A tryptophan in a surface loop sits at the centre of this site on a eukaryotic glutathione peroxidase. The site is mostly loops, with a few helical residues, and the binder is a 67-residue minibinder that meets it with its second and third helices.

Target sequence: MASQSNTKSVHDFTVKDARGNDVNLADYKGKVLLLVNVASQCGLTNSNYTELNQLYEKYKGKGLEILAFPCNQFGAQEPGTNEEIVEFACTRFKAEFPIFDKVDVNGDNAAPLYKFLKSSKGGLFGDSIKWNFSKFLVDKDGNVVDRYAPTTSPLSIEKDIKKLLDA

Starting binder: QRREELKREVREKLAEIRRLIDEGKDKLKEAEEVMMEVFDIVVENKLYGLAGEVDSVILELAERMKQ

This is the structural model for those sequences.
Amino acid sequence: MASQSNTKSVHDFTVKDARGNDVNLADYKGKVLLLVNVASQCGLTNSNYTELNQLYEKYKGKGLEILAFPCNQFGAQEPGTNEEIVEFACTRFKAEFPIFDKVDVNGDNAAPLYKFLKSSKGGLFGDSIKWNFSKFLVDKDGNVVDRYAPTTSPLSIEKDIKKLLDA
Amino acid sequence: QRREELKREVREKLAEIRRLIDEGKDKLKEAEEVMMEVFDIVVENKLYGLAGEVDSVILELAERMKQ
Repeated sequence: MASQSNTKSVHDFTVKDARGNDVNLADYKGKVLLLVNVASQCGLTNSNYTELNQLYEKYKGKGLEILAFPCNQFGAQEPGTNEEIVEFACTRFKAEFPIFDKVDVNGDNAAPLYKFLKSSKGGLFGDSIKWNFSKFLVDKDGNVVDRYAPTTSPLSIEKDIKKLLDA
Repeated sequence: QRREELKREVREKLAEIRRLIDEGKDKLKEAEEVMMEVFDIVVENKLYGLAGEVDSVILELAERMKQ
């Protein structure tokens, strides 16, 4: 049978969960994904975790998944181990969405997923991730459809999420 | 010296962001553009001693943009 096109999708990637196990993102086919690089010690941490939890609680049963990737590249504000990061998120914010292995998002050692996300949707001010809590929105087919600055609150993305869920 | 000049530039831009926030909602997009410049300077030059100052301004801006 003829090969598929060379069009890449988020579903083509494998990432590590917080325990180091492989997670094939093809398992998220049919879900709308919000991918967020997170940090425990940022001024934006409380508001973002609170609002991400609100979105997840409201839409997880309707097909939303939130994928959180800890990253220490912005102000060194995520210094802990994966275990410390997950415990903090779960105990402090009761986060129920998955938190993955800590990654780099910029530079030569950036996670392949993040190199793909950046190449698929550039920011208004360049392709590099600018700070903690940058967001990418991915449709049910794994296409990167939008990108949001750190200053964009998770709840302000709700309209875009609903549109993709209803598609 | 160059590092101190960059720190001064960041602090000047943070002050500008606060002024734009105070001017009203029609200036918040401009304030966000200046904030992105701050991020670039801080990250490119590893000025992480300023992270607390950046955090206080980014929080204020993000809260105003919600309102």

All structures and effects here are computed, not measured, with each outcome coming from a comparison of predicted interfaces.

The tryptophan is target Trp131, and at the start binder Phe39, Val42, Val43 and Ile58 surround it. Nearby, binder Asp55 rests against target Cys42 and Gly43, while binder Asp40 and Lys66 form salt bridges with target Lys130 and Glu51, respectively. Each step puts one mutation into the parent sequence, meaning the best design so far, and is compared with it.

Step 1 is Met35Leu in helix 2, where the methionine has no consistent contact with the target. Predicted binding is improved, and the mutation is kept. The leucine only grazes target Thr151, but elsewhere binder Ala51 reaches target Trp131, binder Asp55 gains a hydrogen bond to that tryptophan, and binder Leu59 meets target Leu44. Binder Lys66 slips off target Ser153. The benefit is probably indirect, through a change in how the helices sit.

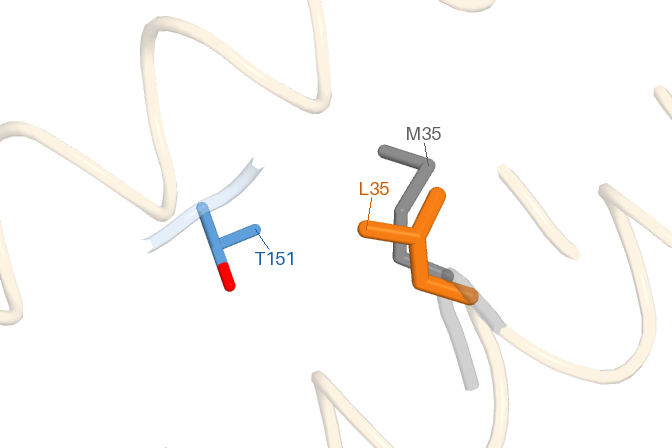
Met35Leu near target Thr151, with the old side chain in gray, the new one in orange and the target in blue. The close-ups each come from a single predicted structure, whose polar contacts are dashed; the description keeps to bonds found in a majority of the models.

Step 2, Ala62Ser, changes a helix 3 alanine that lies against target Thr151. Predicted affinity rises, so Ser62 joins Leu35 in the parent sequence. The serine preserves the packing and adds a hydrogen bond to that threonine's backbone. A hydroxyl likely suits this spot because it supplies a polar partner with little extra bulk.

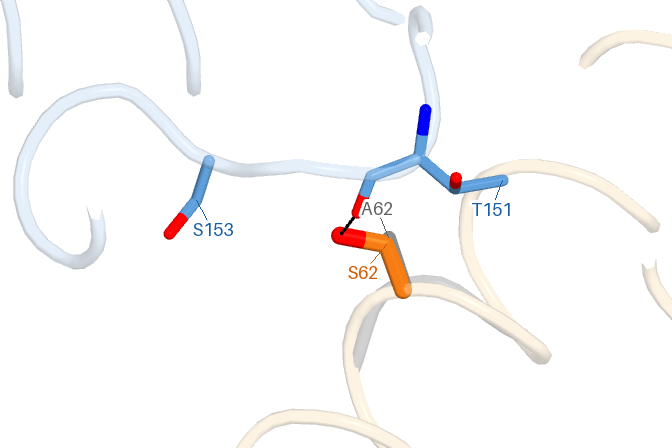
Ala62Ser with target Thr151 and Ser153.

Step 3 is Val43Arg, at a helix 2 valine touching the rings of target Phe74 and Trp131. This is predicted to destabilize the complex. The arginine still reaches Phe74 but leaves Trp131 and brings its positive charge close to target Lys130. Binder Leu59 also loses target Gly43. Lost hydrophobic packing and charge repulsion may both contribute.

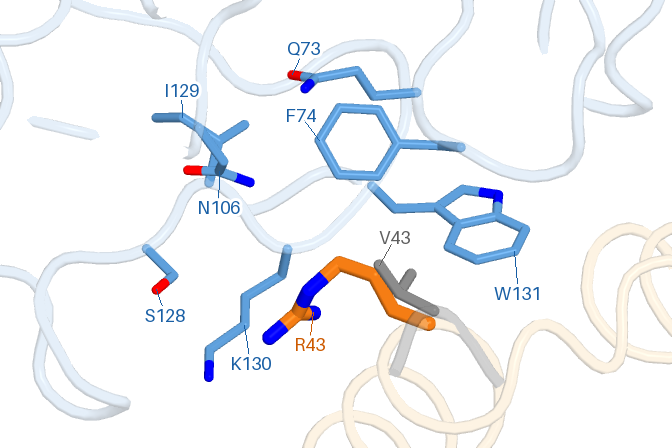
Val43Arg with target Phe74, Lys130 and Trp131.

Step 4, Val43Lys, replaces the same valine between the same rings. Predicted binding is greatly reduced. The lysine keeps target Phe74 and hydrogen bonds to target Ser128, but it too abandons the tryptophan, and binder Leu59 again leaves target Gly43. A long, positive side chain seems a poor substitute for a compact hydrophobic one on this aromatic patch.

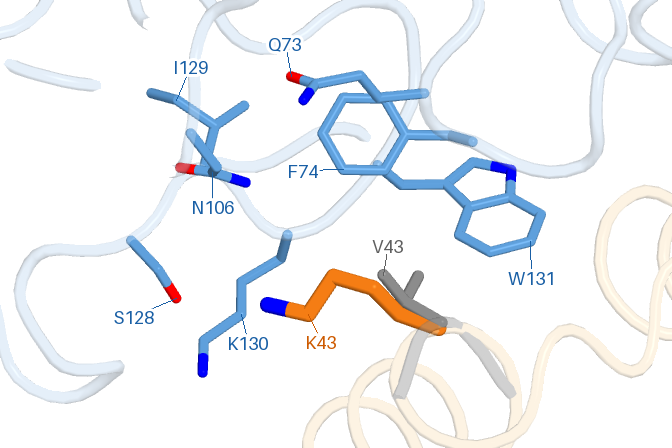
Val43Lys with target Phe74, Ser128 and Trp131.

Step 5 makes Leu59Met in helix 3, where the leucine covers target Gly43 and Leu44. The mutation is expected to reduce affinity substantially. Methionine retains only the Gly43 contact, which suggests that leucine's branched shape fits against Leu44 better than a flexible, unbranched chain does.

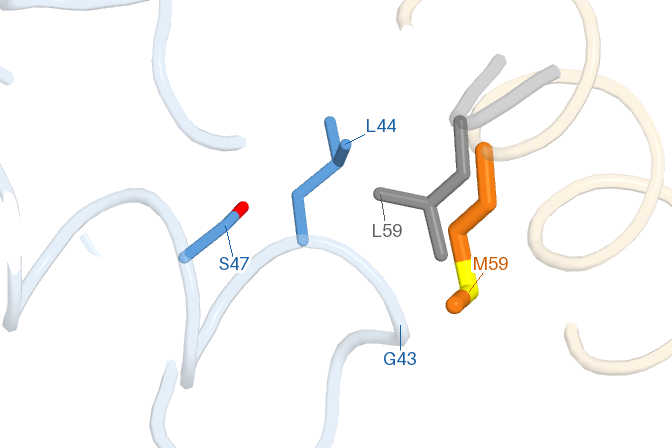
Leu59Met with target Gly43, Leu44 and Ser47.

Step 6 is Asp55Asn. This helix 3 aspartate sits against target Cys42 and Gly43 and hydrogen bonds to the Gly43 backbone, Gln77 and Trp131. Predicted affinity falls sharply. Asparagine holds the bonds to Gln77 and Trp131 but loses both the backbone bond and the packing. The two side chains are almost the same size, so the likely cause is chemical: an amide has no charge and replaces one accepting oxygen with a donor.

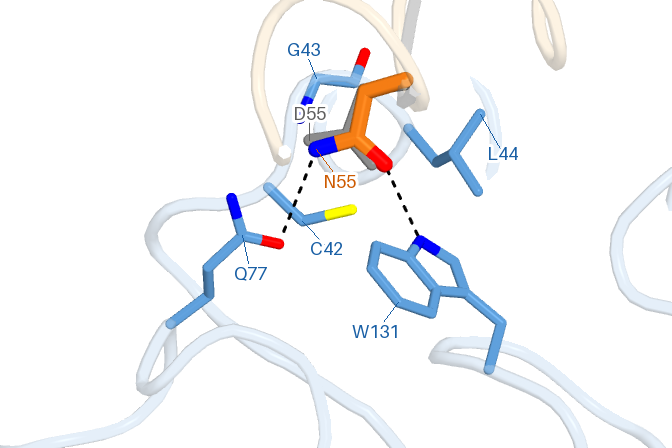
Asp55Asn with target Cys42, Gly43, Gln77 and Trp131.

Step 7, Asp55Met, changes the same aspartate within that hydrogen bond network. It is predicted to be severely damaging. The model gives no reliable placement, so there are no new contacts to interpret. Presumably a largely nonpolar side chain cannot satisfy the groups that the carboxylate pairs with.

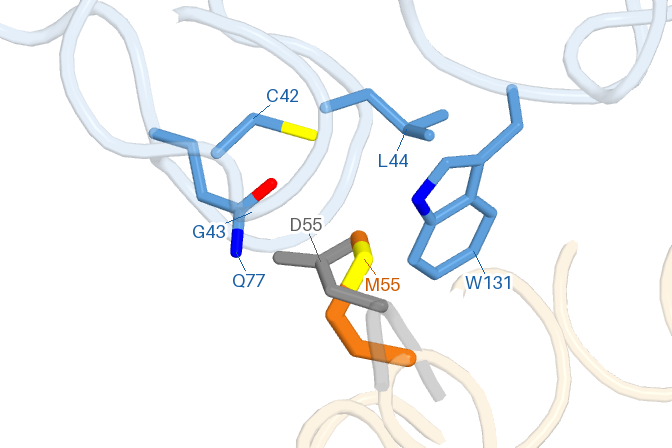
Asp55Met with target Cys42, Gly43, Gln77 and Trp131.

Step 8 is Val42Ile, at a helix 2 valine resting on target Trp131. Predicted binding is reduced by a wide margin. Isoleucine still touches the tryptophan, but binder Val54, Asp55 and Leu59 lose their packing against target Trp131, Cys42 and Gly43, respectively. One added carbon may be enough to nudge helix 3 out of place.

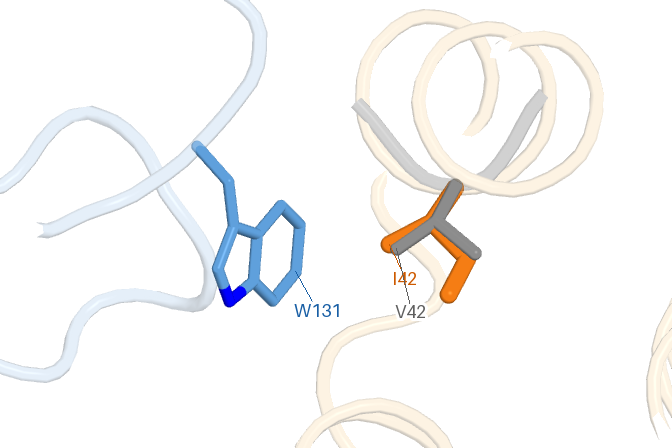
Val42Ile with target Trp131.

Step 9, Ile58Tyr, alters a helix 3 residue nestled among target Leu44, Trp131, Pro150 and Thr151. It is predicted to destabilize the complex strongly. Tyrosine keeps those neighbours, adds target Cys42 and hydrogen bonds to the backbones of target Asn132 and Pro150. Binder Glu32 and Asp40 gain packing too. However, binder Ala51 and Val54 come off the tryptophan, and binder Leu59 comes off target Gly43. The ring probably makes its own contacts at the expense of the surrounding fit.

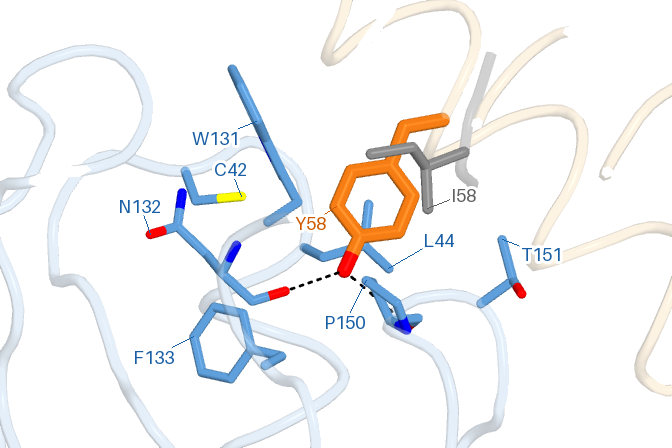
Ile58Tyr with target Cys42, Leu44, Trp131, Asn132 and Pro150.

Step 10 is Glu32Asp in helix 2, where the glutamate leans on target Phe125 and hydrogen bonds to target Thr151. Predicted affinity falls. Aspartate keeps the hydrogen bond but no longer touches Phe125, so the shorter chain seems unable to serve both partners.

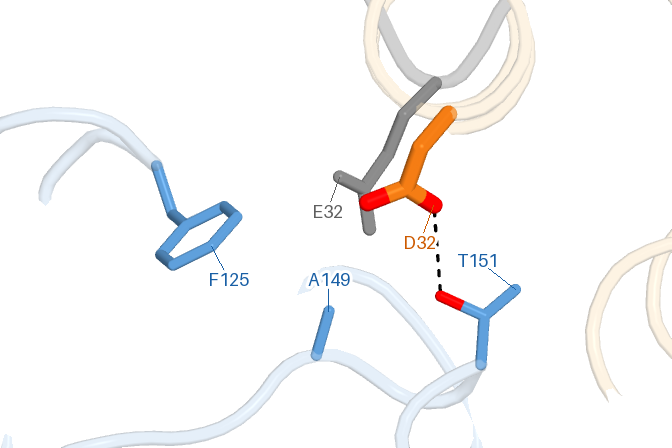
Glu32Asp with target Phe125, Ala149 and Thr151.

Step 11, Ile58Trp, returns to the isoleucine among target Leu44, Trp131, Pro150 and Thr151. A large loss of affinity is expected. The new ring touches all of these plus target Cys42, and binder Asp40 gains packing on target Lys130. Meanwhile binder Met36 trades Lys130 for target Ala149 and Thr151, and binder Leu59 and Leu61 lose target Gly43 and Thr151, respectively. As with tyrosine, bulk here appears to disturb the neighbours.

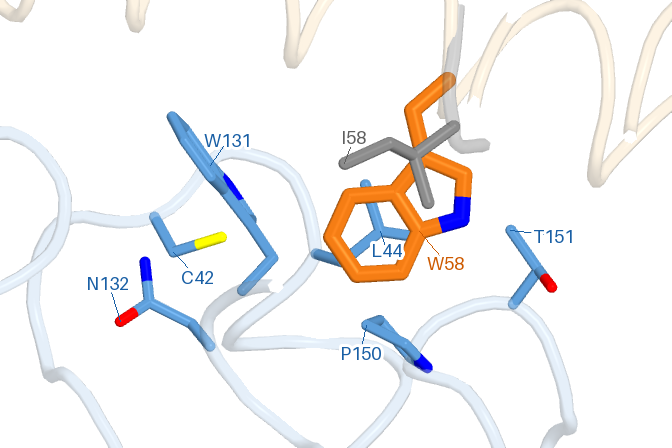
Ile58Trp with target Cys42, Leu44, Trp131, Pro150 and Thr151.

Step 12 is Glu32Gly, at the glutamate spanning target Phe125 and Thr151. Predicted binding is reduced. Glycine makes no lasting contact with the target, which again points to a need for reach. Its poor helix propensity may add to the cost.

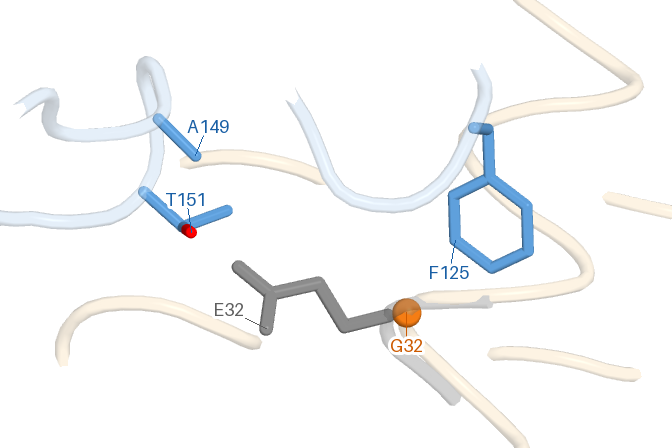
Glu32Gly with target Phe125, Ala149 and Thr151.

Step 13, Glu33Met, changes the next residue in helix 2, which also lies against target Phe125. Predicted binding is essentially unchanged, and the parent sequence keeps glutamate. Methionine touches the same ring, while binder Val43 and Leu59 lose target Phe74 and Gly43, respectively. The contact with Phe125 apparently does not depend on a charge.

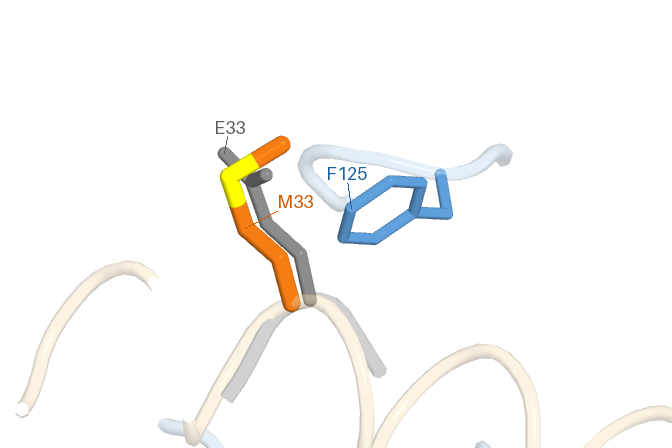
Glu33Met with target Phe125.

Step 14 is Ile58Ala, again at the isoleucine touching target Leu44, Trp131, Pro150 and Thr151. This is predicted to stabilize the complex, and Ala58 enters the parent sequence. Alanine touches only Leu44. Binder Asp40 gains packing on target Lys130, binder Val54 and Leu59 lose target Trp131 and Gly43, and binder Glu63 comes near the similarly charged target Glu51. These contacts do not explain the gain. Relief of crowding is plausible, and would fit the results with both aromatic residues.

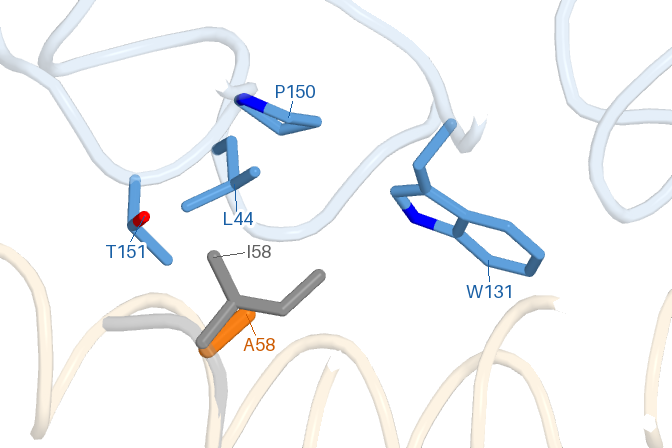
Ile58Ala with target Leu44, Trp131, Pro150 and Thr151.

Step 15, Leu61Asn, replaces a helix 3 leucine lying against target Thr151. It is predicted to be tolerated, with no clear gain, and is not carried forward. Asparagine only brushes the threonine, suggesting that the leucine's packing contributes little.

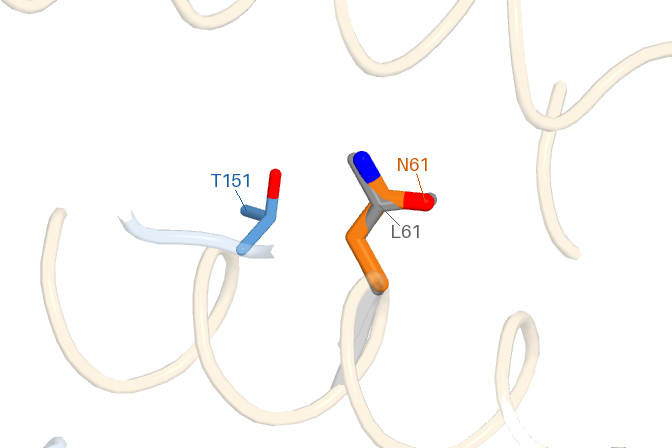
Leu61Asn with target Thr151.

Step 16 is Asp55Glu, at the aspartate that touches target Cys42 and bonds to Gly43, Gln77 and Trp131. Predicted affinity stays about level, so aspartate remains. Glutamate reproduces the whole network and also presses against the tryptophan. Binder Met36 gains target Ala149 and Pro150, binder Tyr48 gains target Trp131, and binder Leu61 loses target Thr151. The carboxylate seems to matter more than the exact chain length.

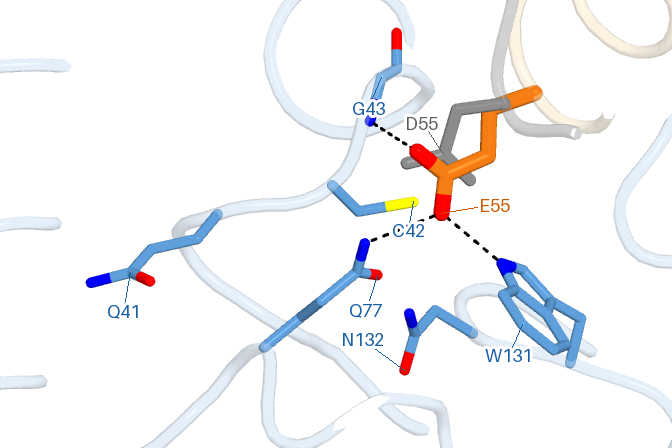
Asp55Glu with target Cys42, Gly43, Gln77 and Trp131.

Step 17 repeats Asp55Asn, now with Ala58 in the parent sequence and the aspartate making the same contacts as before. Predicted binding is greatly reduced. Asparagine touches target Gly43 and bonds to target Gln77 and Trp131, but loses Cys42 and the Gly43 backbone bond. Binder Leu61 leaves target Thr151, and binder Glu63 moves away from target Glu51. That backbone bond disappears in both backgrounds, supporting the idea that this loop prefers a carboxylate.

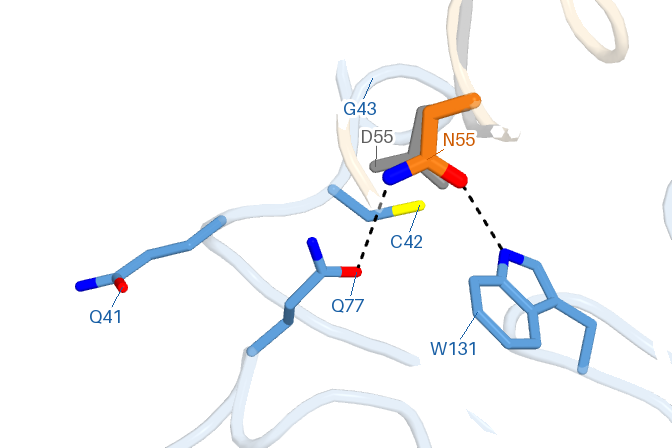
Asp55Asn with target Gln41, Cys42, Gly43, Gln77 and Trp131.

Step 18, Glu33Asn, revisits the glutamate beside target Phe125. No appreciable change in affinity is expected, and the parent sequence stands. Asparagine maintains the contact, as methionine does, so this position looks permissive.

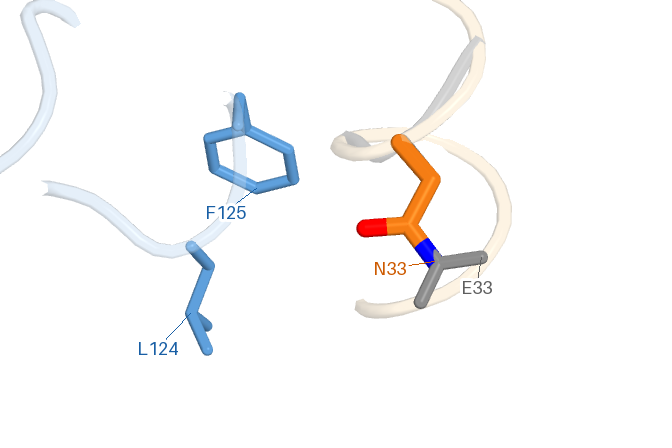
Glu33Asn with target Leu124 and Phe125.

Step 19 is Leu35Tyr, at the helix 2 leucine that just grazes target Thr151. Predicted affinity drops steeply. Tyrosine finds no stable partner on the target, although binder Met36 gains target Ala149 and binder Val54 regains target Trp131. The contacts offer no clear reason for so large a loss. The ring may upset packing between the binder's own helices.

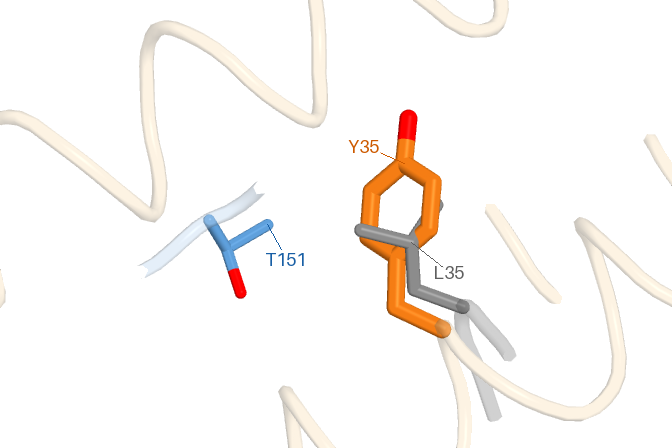
Leu35Tyr with target Thr151.

The best design overall carries Met35Leu, Ile58Ala and Ala62Ser. Its predicted binding is greatly improved over the start, and its interface is modelled with confidence.

Final binder: QRREELKREVREKLAEIRRLIDEGKDKLKEAEEVLMEVFDIVVENKLYGLAGEVDSVALELSERMKQ

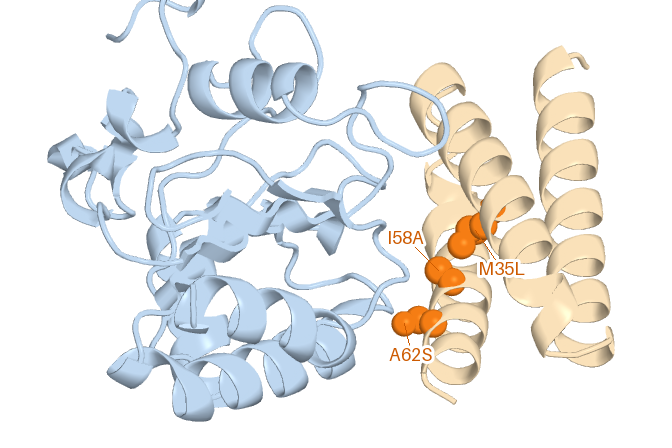
The final complex, with the target in pale blue, the binder in pale orange and the side chains changed by Met35Leu, Ile58Ala and Ala62Ser as orange spheres.

For this target, the predictions favor a carboxylate at binder position 55, either Asp or Glu, facing the target's Gly43 backbone, Gln77 and Trp131. Around that tryptophan they favor compact hydrophobic residues, with valine at binder positions 42 and 43, alongside the untested Phe39 and Ala51. Helix 3 does best with a small residue at 58 and leucine at 59, both against target Leu44, and serine at 62 to bond with the backbone of target Thr151. In helix 2, the preferred residues are glutamate at 32 and leucine at 35, the latter probably acting indirectly. Binder positions 33 and 61 accept the substitutions tried.

The predictions argue against a neutral residue at binder position 55, a long positive side chain at 43, extra bulk at 42, methionine at 59, a shorter residue at 32 and aromatic rings at 35 or 58. They favor side chains that let both helices settle around the tryptophan, even where a larger one would touch more of the target.